# Side-chain swaps in a minibinder against a FlgN family protein

The target was a FlgN family protein from Synergistales.

Target sequence: MSAERLIKSTLSLIEEIEATVECLVSQREALTSGRLSDIQGLLQNVRHVAVRAQEAERDRHLKAVALAQQLRCDPSAQAIASHLPEDEAASLTSVVKRLDIVVRKLRSELEIYGRLLEESCTLGELLISRWREIGNGFGGPRGGFEVRG

Starting binder sequence: MSEEEIAKLFRKLRRLQRELARGGYDDPEIKEEIHEVRIEIYEAAKKEGLVEIALESFEEINDEFVEEAELQEALLEWLDKSPVWEEIRRRRR

The predicted pose of the binder on its target:
Amino acid sequence: MSAERLIKSTLSLIEEIEATVECLVSQREALTSGRLSDIQGLLQNVRHVAVRAQEAERDRHLKAVALAQQLRCDPSAQAIASHLPEDEAASLTSVVKRLDIVVRKLRSELEIYGRLLEESCTLGELLISRWREIGNGFGGPRGGFEVRG
Amino acid sequence: MSEEEIAKLFRKLRRLQRELARGGYDDPEIKEEIHEVRIEIYEAAKKEGLVEIALESFEEINDEFVEEAELQEALLEWLDKSPVWEEIRRRRR
Repeated sequence: MSAERLIKSTLSLIEEIEATVECLVSQREALTSGRLSDIQGLLQNVRHVAVRAQEAERDRHLKAVALAQQLRCDPSAQAIASHLPEDEAASLTSVVKRLDIVVRKLRSELEIYGRLLEESCTLGELLISRWREIGNGFGGPRGGFEVRG
Repeated sequence: MSEEEIAKLFRKLRRLQRELARGGYDDPEIKEEIHEVRIEIYEAAKKEGLVEIALESFEEINDEFVEEAELQEALLEWLDKSPVWEEIRRRRR
């Protein structure tokens, strides 16, 4: 295993995380602008890029473990860099700094997205519950009311 | 908005659902149109005080938000357990 393979897999993960962040930002903008018609298509995009990001992290981790075994060190970027020639260590450290930035941004965007969804779901559940109480209080046929194609 | 307008929206929804079925339930553009029509039905029904129609349409829209929330929770959980995040968290010490 070489440091080049780990560096390349780390760059690939950065790209997939950046793509995931872009999708989450687009989803957030659709939600806050009231463009609910866009949400289903954006949800499919988030699913696709998230799968690629998960696969890229698994690949990066496997390469980190393999290189750490060869170097007889812990599979962390810091430990691996301390066992590499100076030029390779500098390259790995540089890429890992970029990775840190995009991973922190991904986490921040997931937290923002989650708060917006939680608020929307909570309000929806309260409205559904409240409306059903009013409907039951009036009696008569209610549930099962349906207009089908 | 009148009951005629809502009835037109339901006819459009029914047409779109038939088109989606003919395509094997995979066409994302038709899915988006269905979602938009459900929002229109919800807003129109709510404005007209048609409680049962509004509740049904809103419940269908709300189920999509629940799916999104489940996805977001799964992604955050995955990230928090990932090796890359574990390293970042430890470096704060």

All structures and binding effects described here were predicted by computation, not measured in a laboratory.

## I88V

In the starting design, the first baseline, binder I88 in helix 4 lay against target D100 and V103. Shortening it to valine was predicted to be neutral, and the swap was not kept. V88 retained both neighbors and added target R104, suggesting that a slightly smaller nonpolar group could do the same job.

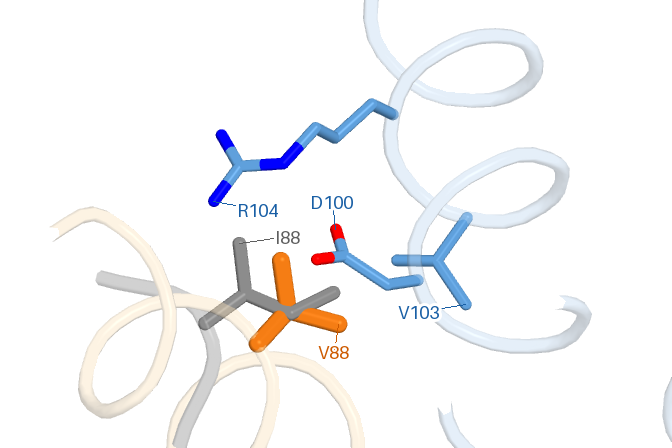
I88V beside target D100, V103 and R104, with the old side chain gray, the new one orange and target residues blue. Throughout, dashed lines are the polar contacts of just the one model drawn; the description keeps to bonds found in a majority of the models.

## N62Y

Binder N62, in helix 3, touched target I128. Tyrosine left predicted affinity about the same, so the baseline stood. Y62 hydrogen-bonded to target E125 and the C121 backbone, but binder H35 lost its contacts, which may have offset the gain.

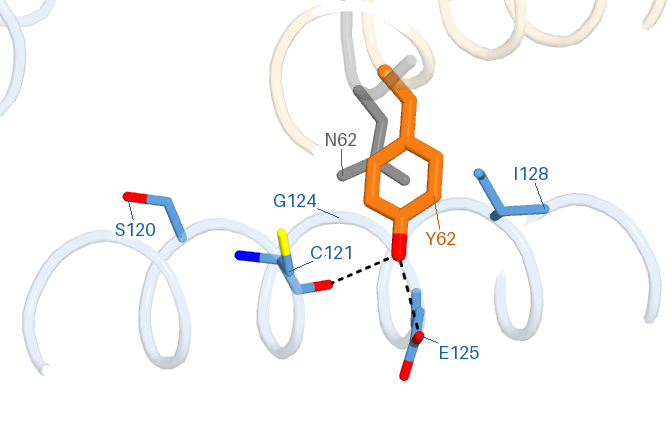
N62Y with target S120, C121, G124, E125 and I128.

## F10L+F58K+W85Y

Binder F10 rested on target V147, F58 on G124, L127 and I128, and W85 on V103 and R107. Predicted binding was far weaker with the three swaps, and they were dropped. No reliable bound structure emerged. A lysine charge in a nonpolar patch was a plausible cause, though not an isolated one.

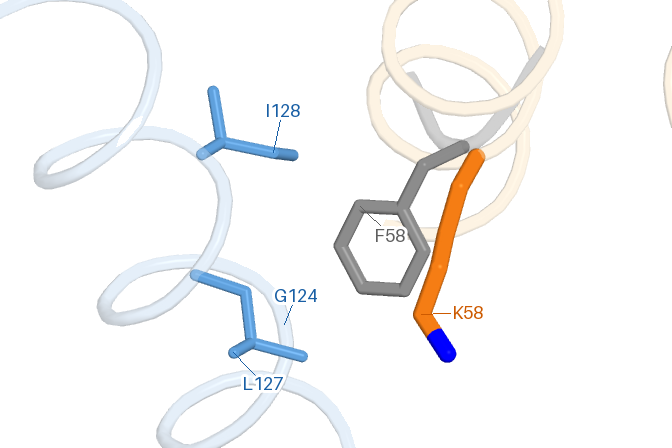
F58K with target G124, L127 and I128.

## F65K+W85F+I88A

Binder F65 contacted target L31, L36 and I39, while W85 and I88 shared target V103. The combination was predicted to be deleterious and was discarded. Its placement on the target was uncertain. All three swaps reduced nonpolar bulk, which may have loosened the fit.

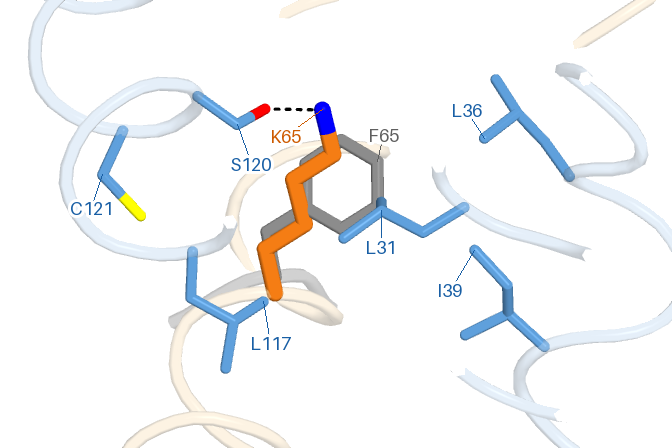
F65K with target L31, L36, I39, L117, S120 and C121.

## I88E

This variant put glutamate in place of binder I88, next to target D100 and V103. Predicted affinity was much lower, and isoleucine stayed. The complex could not be modelled with confidence. Since valine had been tolerated, charge was the likely problem: a carboxylate would repel D100 and make a poor partner for V103.

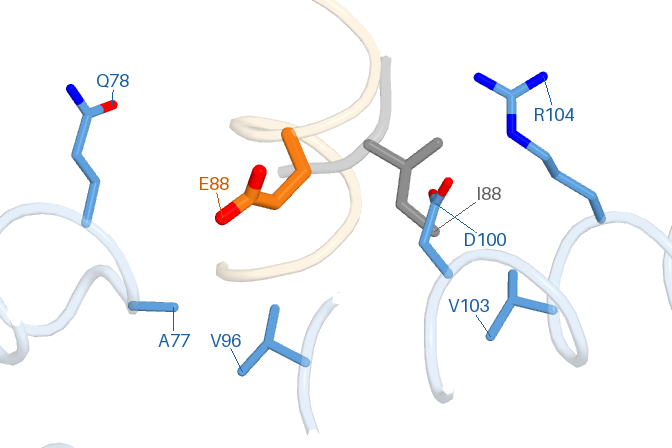
I88E with target A77, Q78, V96, D100, V103 and R104.

## N62E+L75D+S82F

Binder N62 touched target I128, L75 sat against A50 and L110, and loop residue S82 grazed E57. Together the swaps were predicted to be strongly deleterious and were rejected. No dependable binding geometry was found. Burying aspartate against nonpolar residues would be costly, although the other swaps may have contributed.

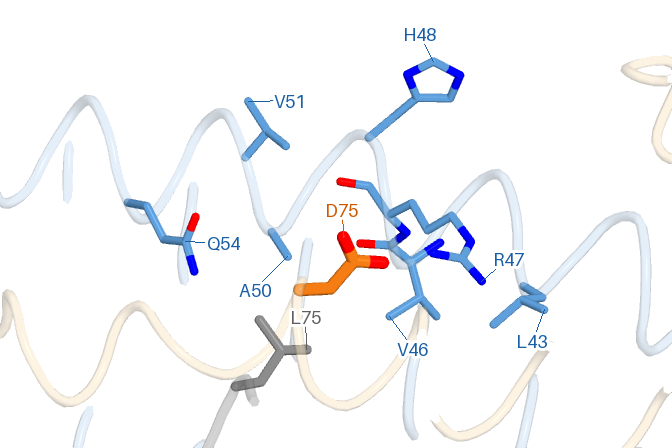
L75D, with the variant superimposed on the baseline's pose, among target L43, V46, R47, H48, A50, V51 and Q54.

## Q72T+W78H+L79Q

In helix 3, binder Q72 hydrogen-bonded to the backbone of target L110, W78 covered A53, Q54 and E57, and L79 met L106 and R107. The variant had much weaker predicted binding and was set aside. Its position was unresolved, but shorter or more polar side chains probably filled this stretch less well.

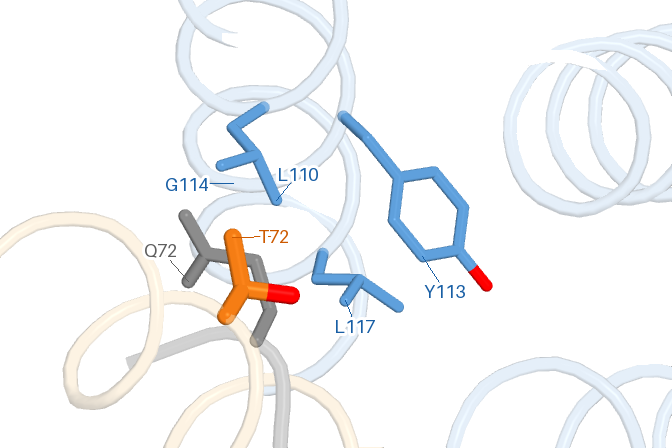
Q72T with target L110, Y113, G114 and L117.

## E52M

Binder E52, in helix 3, only brushed target G143 and F145. Methionine was predicted to be neutral and was not adopted. The binder shifted, yet M52 made only glancing contact with target S120 and L127, apparently too little to matter.

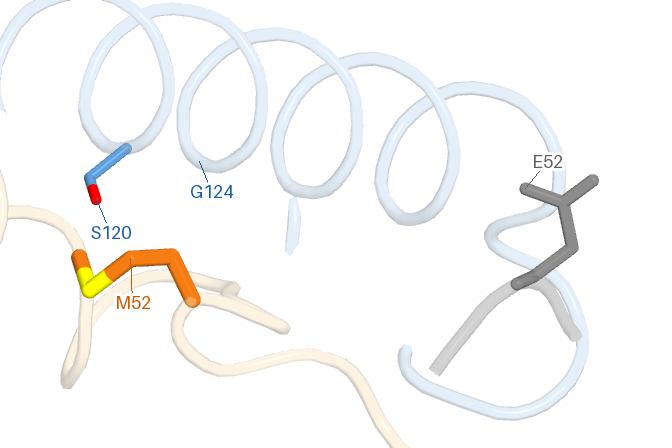
E52M near target S120 and G124, with the old binder superimposed on the new pose.

## H35F

Binder H35, in helix 2, touched target L36 and S37 and hydrogen-bonded to the L36 backbone. Phenylalanine was predicted to be beneficial, and this variant became the baseline. F35 gave up the hydrogen bond and lay against target I39 and L43. A nonpolar ring probably suited this hydrophobic surface better than histidine's polar one.

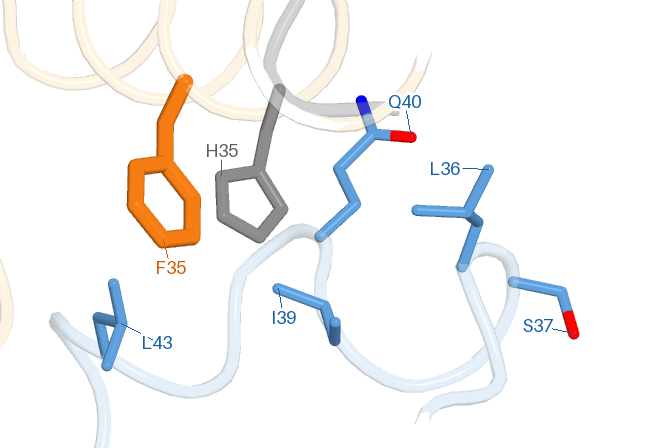
H35F with target L36, S37, I39, Q40 and L43.

## N62W+V66F+R91Y

In the new baseline, binder N62 skimmed the target around S120 and G124, V66 touched C121, and R91 formed a salt bridge with D100. Predicted affinity fell sharply with these swaps, and none was kept. W62 and F66 both pressed on target C121, while Y91 had no stable partner. Crowding, the lost salt bridge or both could have been responsible.

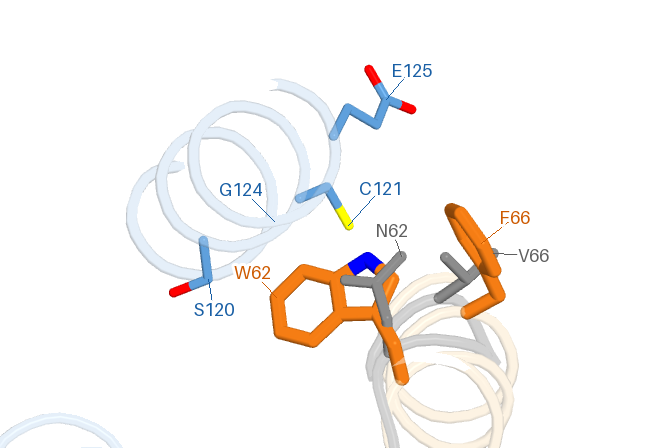
N62W and V66F with target S120, C121, G124 and E125.

## E64K

Binder E64, in helix 3, had no lasting contact with the target. Reversing its charge left predicted binding essentially unchanged, and the baseline was retained. K64 barely reached target Q40. Binder E68 gained a hydrogen bond to target Q27 while F35 lost its packing, perhaps an even trade.

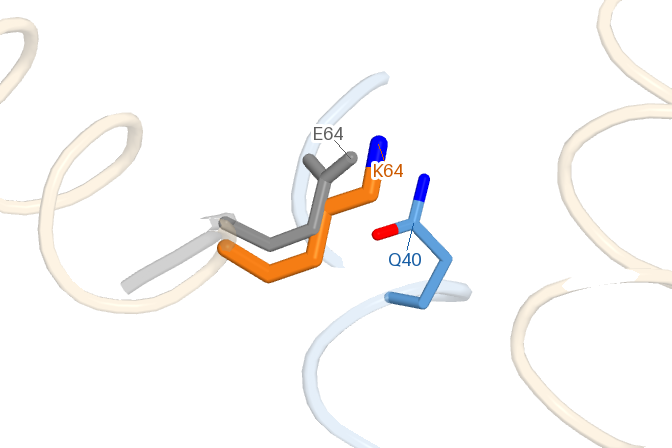
E64K with target Q40.

## F35V+V84Q+E87N

Binder F35 lay on target I39 and L43, V84 nestled against E57, L99 and V103, and E87 hydrogen-bonded to the A77 backbone. This set was predicted to be highly deleterious and was abandoned. It gave no trustworthy model of the complex. A smaller residue at 35, a polar one at 84 and a shorter reach at 87 could each have cost contacts.

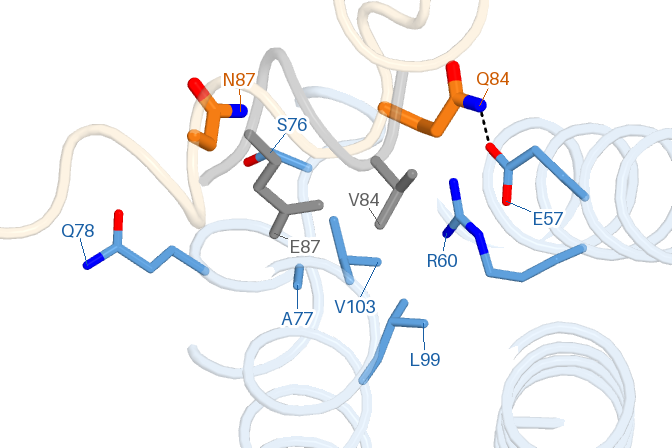
V84Q and E87N with target E57, R60, S76, A77, Q78, L99 and V103.

## F10K+Q72L+P83Y

Binder F10 by now had no stable target contact, Q72 hydrogen-bonded to the backbone of target L110, and P83 touched E57 and H61. Predicted affinity was lower, so the baseline held. The binder moved: L72 met target L24, V46 and L110, and Y83 lay on P75 and S76. The new packing apparently did not repay the loss of Q72's hydrogen bond and of the salt bridge from binder E59 to target R132.

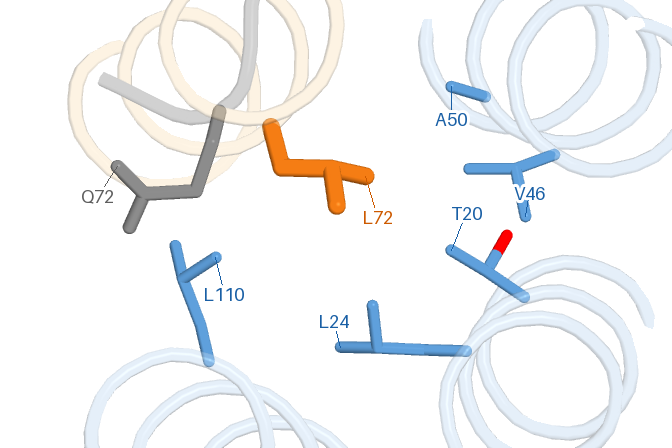
Q72L with target T20, L24, V46, A50 and L110, the old binder superimposed on the new pose.

## L55G+E59D+L71F

Along helix 3, binder L55 contacted target I128 and W131, E59 paired with R132, and L71 touched V46 and R47. The variant's predicted binding was weaker, and it was not carried forward. In a shifted pose, D59 kept the salt bridge and F71 met target R47 and A50, but G55 had no steady contact. Glycine removed a hydrophobic contact and may also have destabilized the helix.

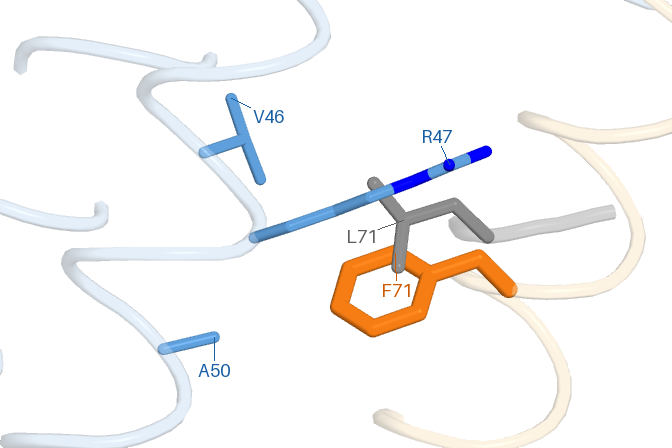
L71F with target V46, R47 and A50.

## E43Q+F58L+S82R

Binder E43 and S82 lightly touched target L36 and E57, respectively, and F58 rested on G124 and I128. The swaps lowered predicted affinity greatly and were discarded. L58 still packed on target L127 and I128, and R82 gained a salt bridge to E57, but binder P83, V84 and W85 each lost a contact. Arginine may have disturbed the start of helix 4, though the contacts did not settle the cause.

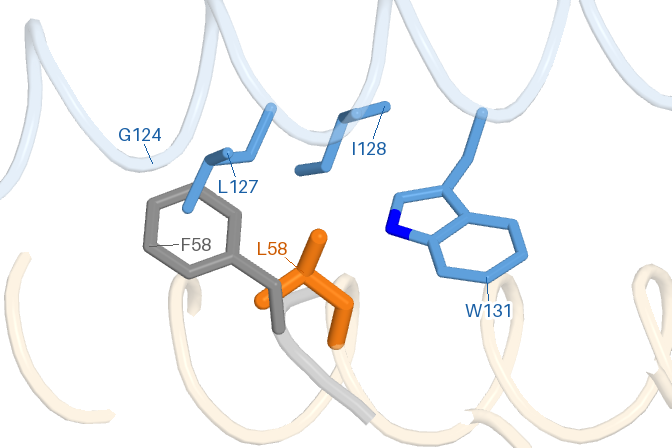
F58L with target G124, L127, I128 and W131.

## Y25M+E64K+F65R

Neither binder Y25, in a loop, nor E64 steadily engaged the target, while F65 touched target L31. Predicted binding was stronger, and all three swaps entered the baseline. M25 remained unengaged, K64 hydrogen-bonded to target Q40, and R65 lay against L31 and I39, presumably through its aliphatic stem. Binder E67 also gained a salt bridge to target R47. Because E64K alone had been neutral, the benefit probably required at least one of its companions.

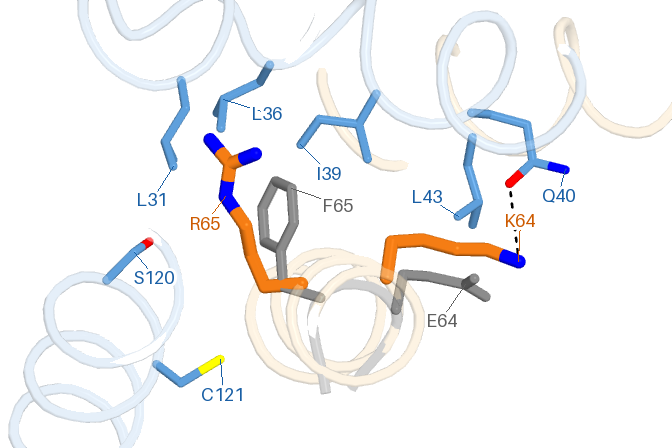
F65R and E64K with target L31, L36, I39, Q40, L43, S120 and C121.

## R38N+I39D+F58M

In helix 2, binder R38 had no regular partner and I39 touched target S37; in helix 3, F58 covered G124, L127, I128 and W131. The combination was predicted to be strongly beneficial and became the baseline. N38 hydrogen-bonded to target W131 and the L127 backbone, D39 formed a salt bridge with R130, and M58 kept most of the former packing. Binder I34 and F35 now also met target L127. Helix 2 seemed to have found a better matched surface, but no single swap could be credited.

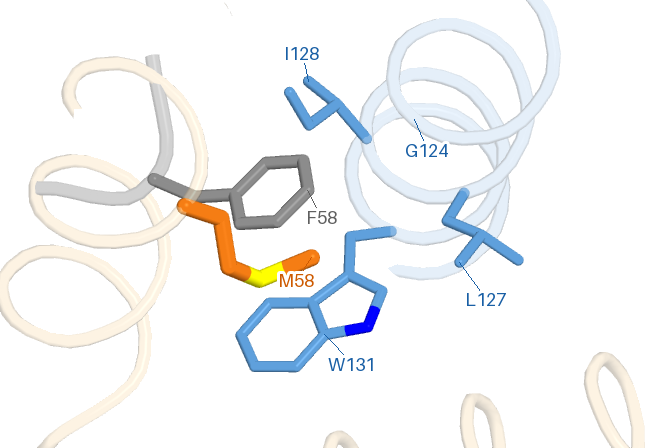
F58M with target G124, L127, I128 and W131.

## E36R+E68L+L71Q

Binder E36 had no persistent contact, E68 hydrogen-bonded to target Y113, and L71 lay on L43, V46 and R47. Predicted affinity scarcely changed, and the swaps were not kept. R36 stayed free, L68 packed on target I39, L42, L43 and L117, and Q71 hydrogen-bonded to the L43 backbone. Polar and nonpolar roles had been exchanged between 68 and 71, possibly with offsetting effects.

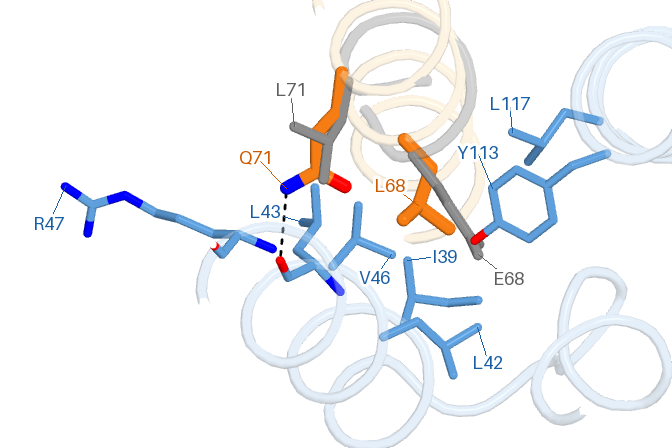
E68L and L71Q with target I39, L42, L43, V46, R47, Y113 and L117.

## The resulting design

The best design carried Y25M+H35F+R38N+I39D+F58M+E64K+F65R. Its predicted binding was far stronger than that of the starting design, and its interface was modelled with confidence.

Final binder sequence: MSEEEIAKLFRKLRRLQRELARGGMDDPEIKEEIFEVNDEIYEAAKKEGLVEIALESMEEINDKRVEEAELQEALLEWLDKSPVWEEIRRRRR

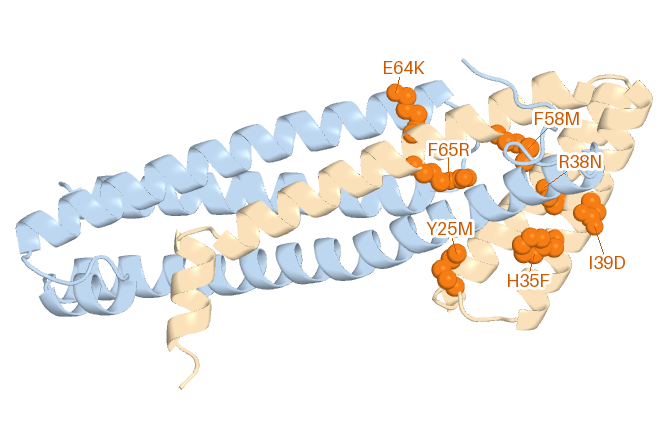
The final complex, with the target pale blue, the binder pale orange and side chains that differ from the start as orange spheres.

## What the target wants from a binder

The predictions favored a long, largely nonpolar contact along binder helices 3 and 4. Binder L55 and M58 covered target I128 and W131, L75, L76 and L79 lined the surface around L106 to L110, and V84, W85 and I88 surrounded V103. Binder Q72 and W78 also belonged to this strip. Valine served as well as isoleucine at 88.

In helix 2, the predictions favored phenylalanine at 35, which ended up against target L123, L126 and L127. Asparagine at 38 and aspartate at 39, facing target W131 and R130, were favored as a set with M58. Long basic residues at 64 and 65 were favored in combination with M25. Salt bridges flanked the packing, joining binder E59, E67, D80 and R91 to target R132, R47, R107 and D100, respectively.

The clearest thing to avoid was an acidic residue at binder 88, beside target D100. With less certainty, since the swaps came in groups, the predictions disfavored charge at 58 or 75, glycine at 55, polar residues at 79 or 84, paired aromatics at 62 and 66, and large side chains at 82. Extra contacts alone did not ensure higher predicted affinity, especially when established ones were lost.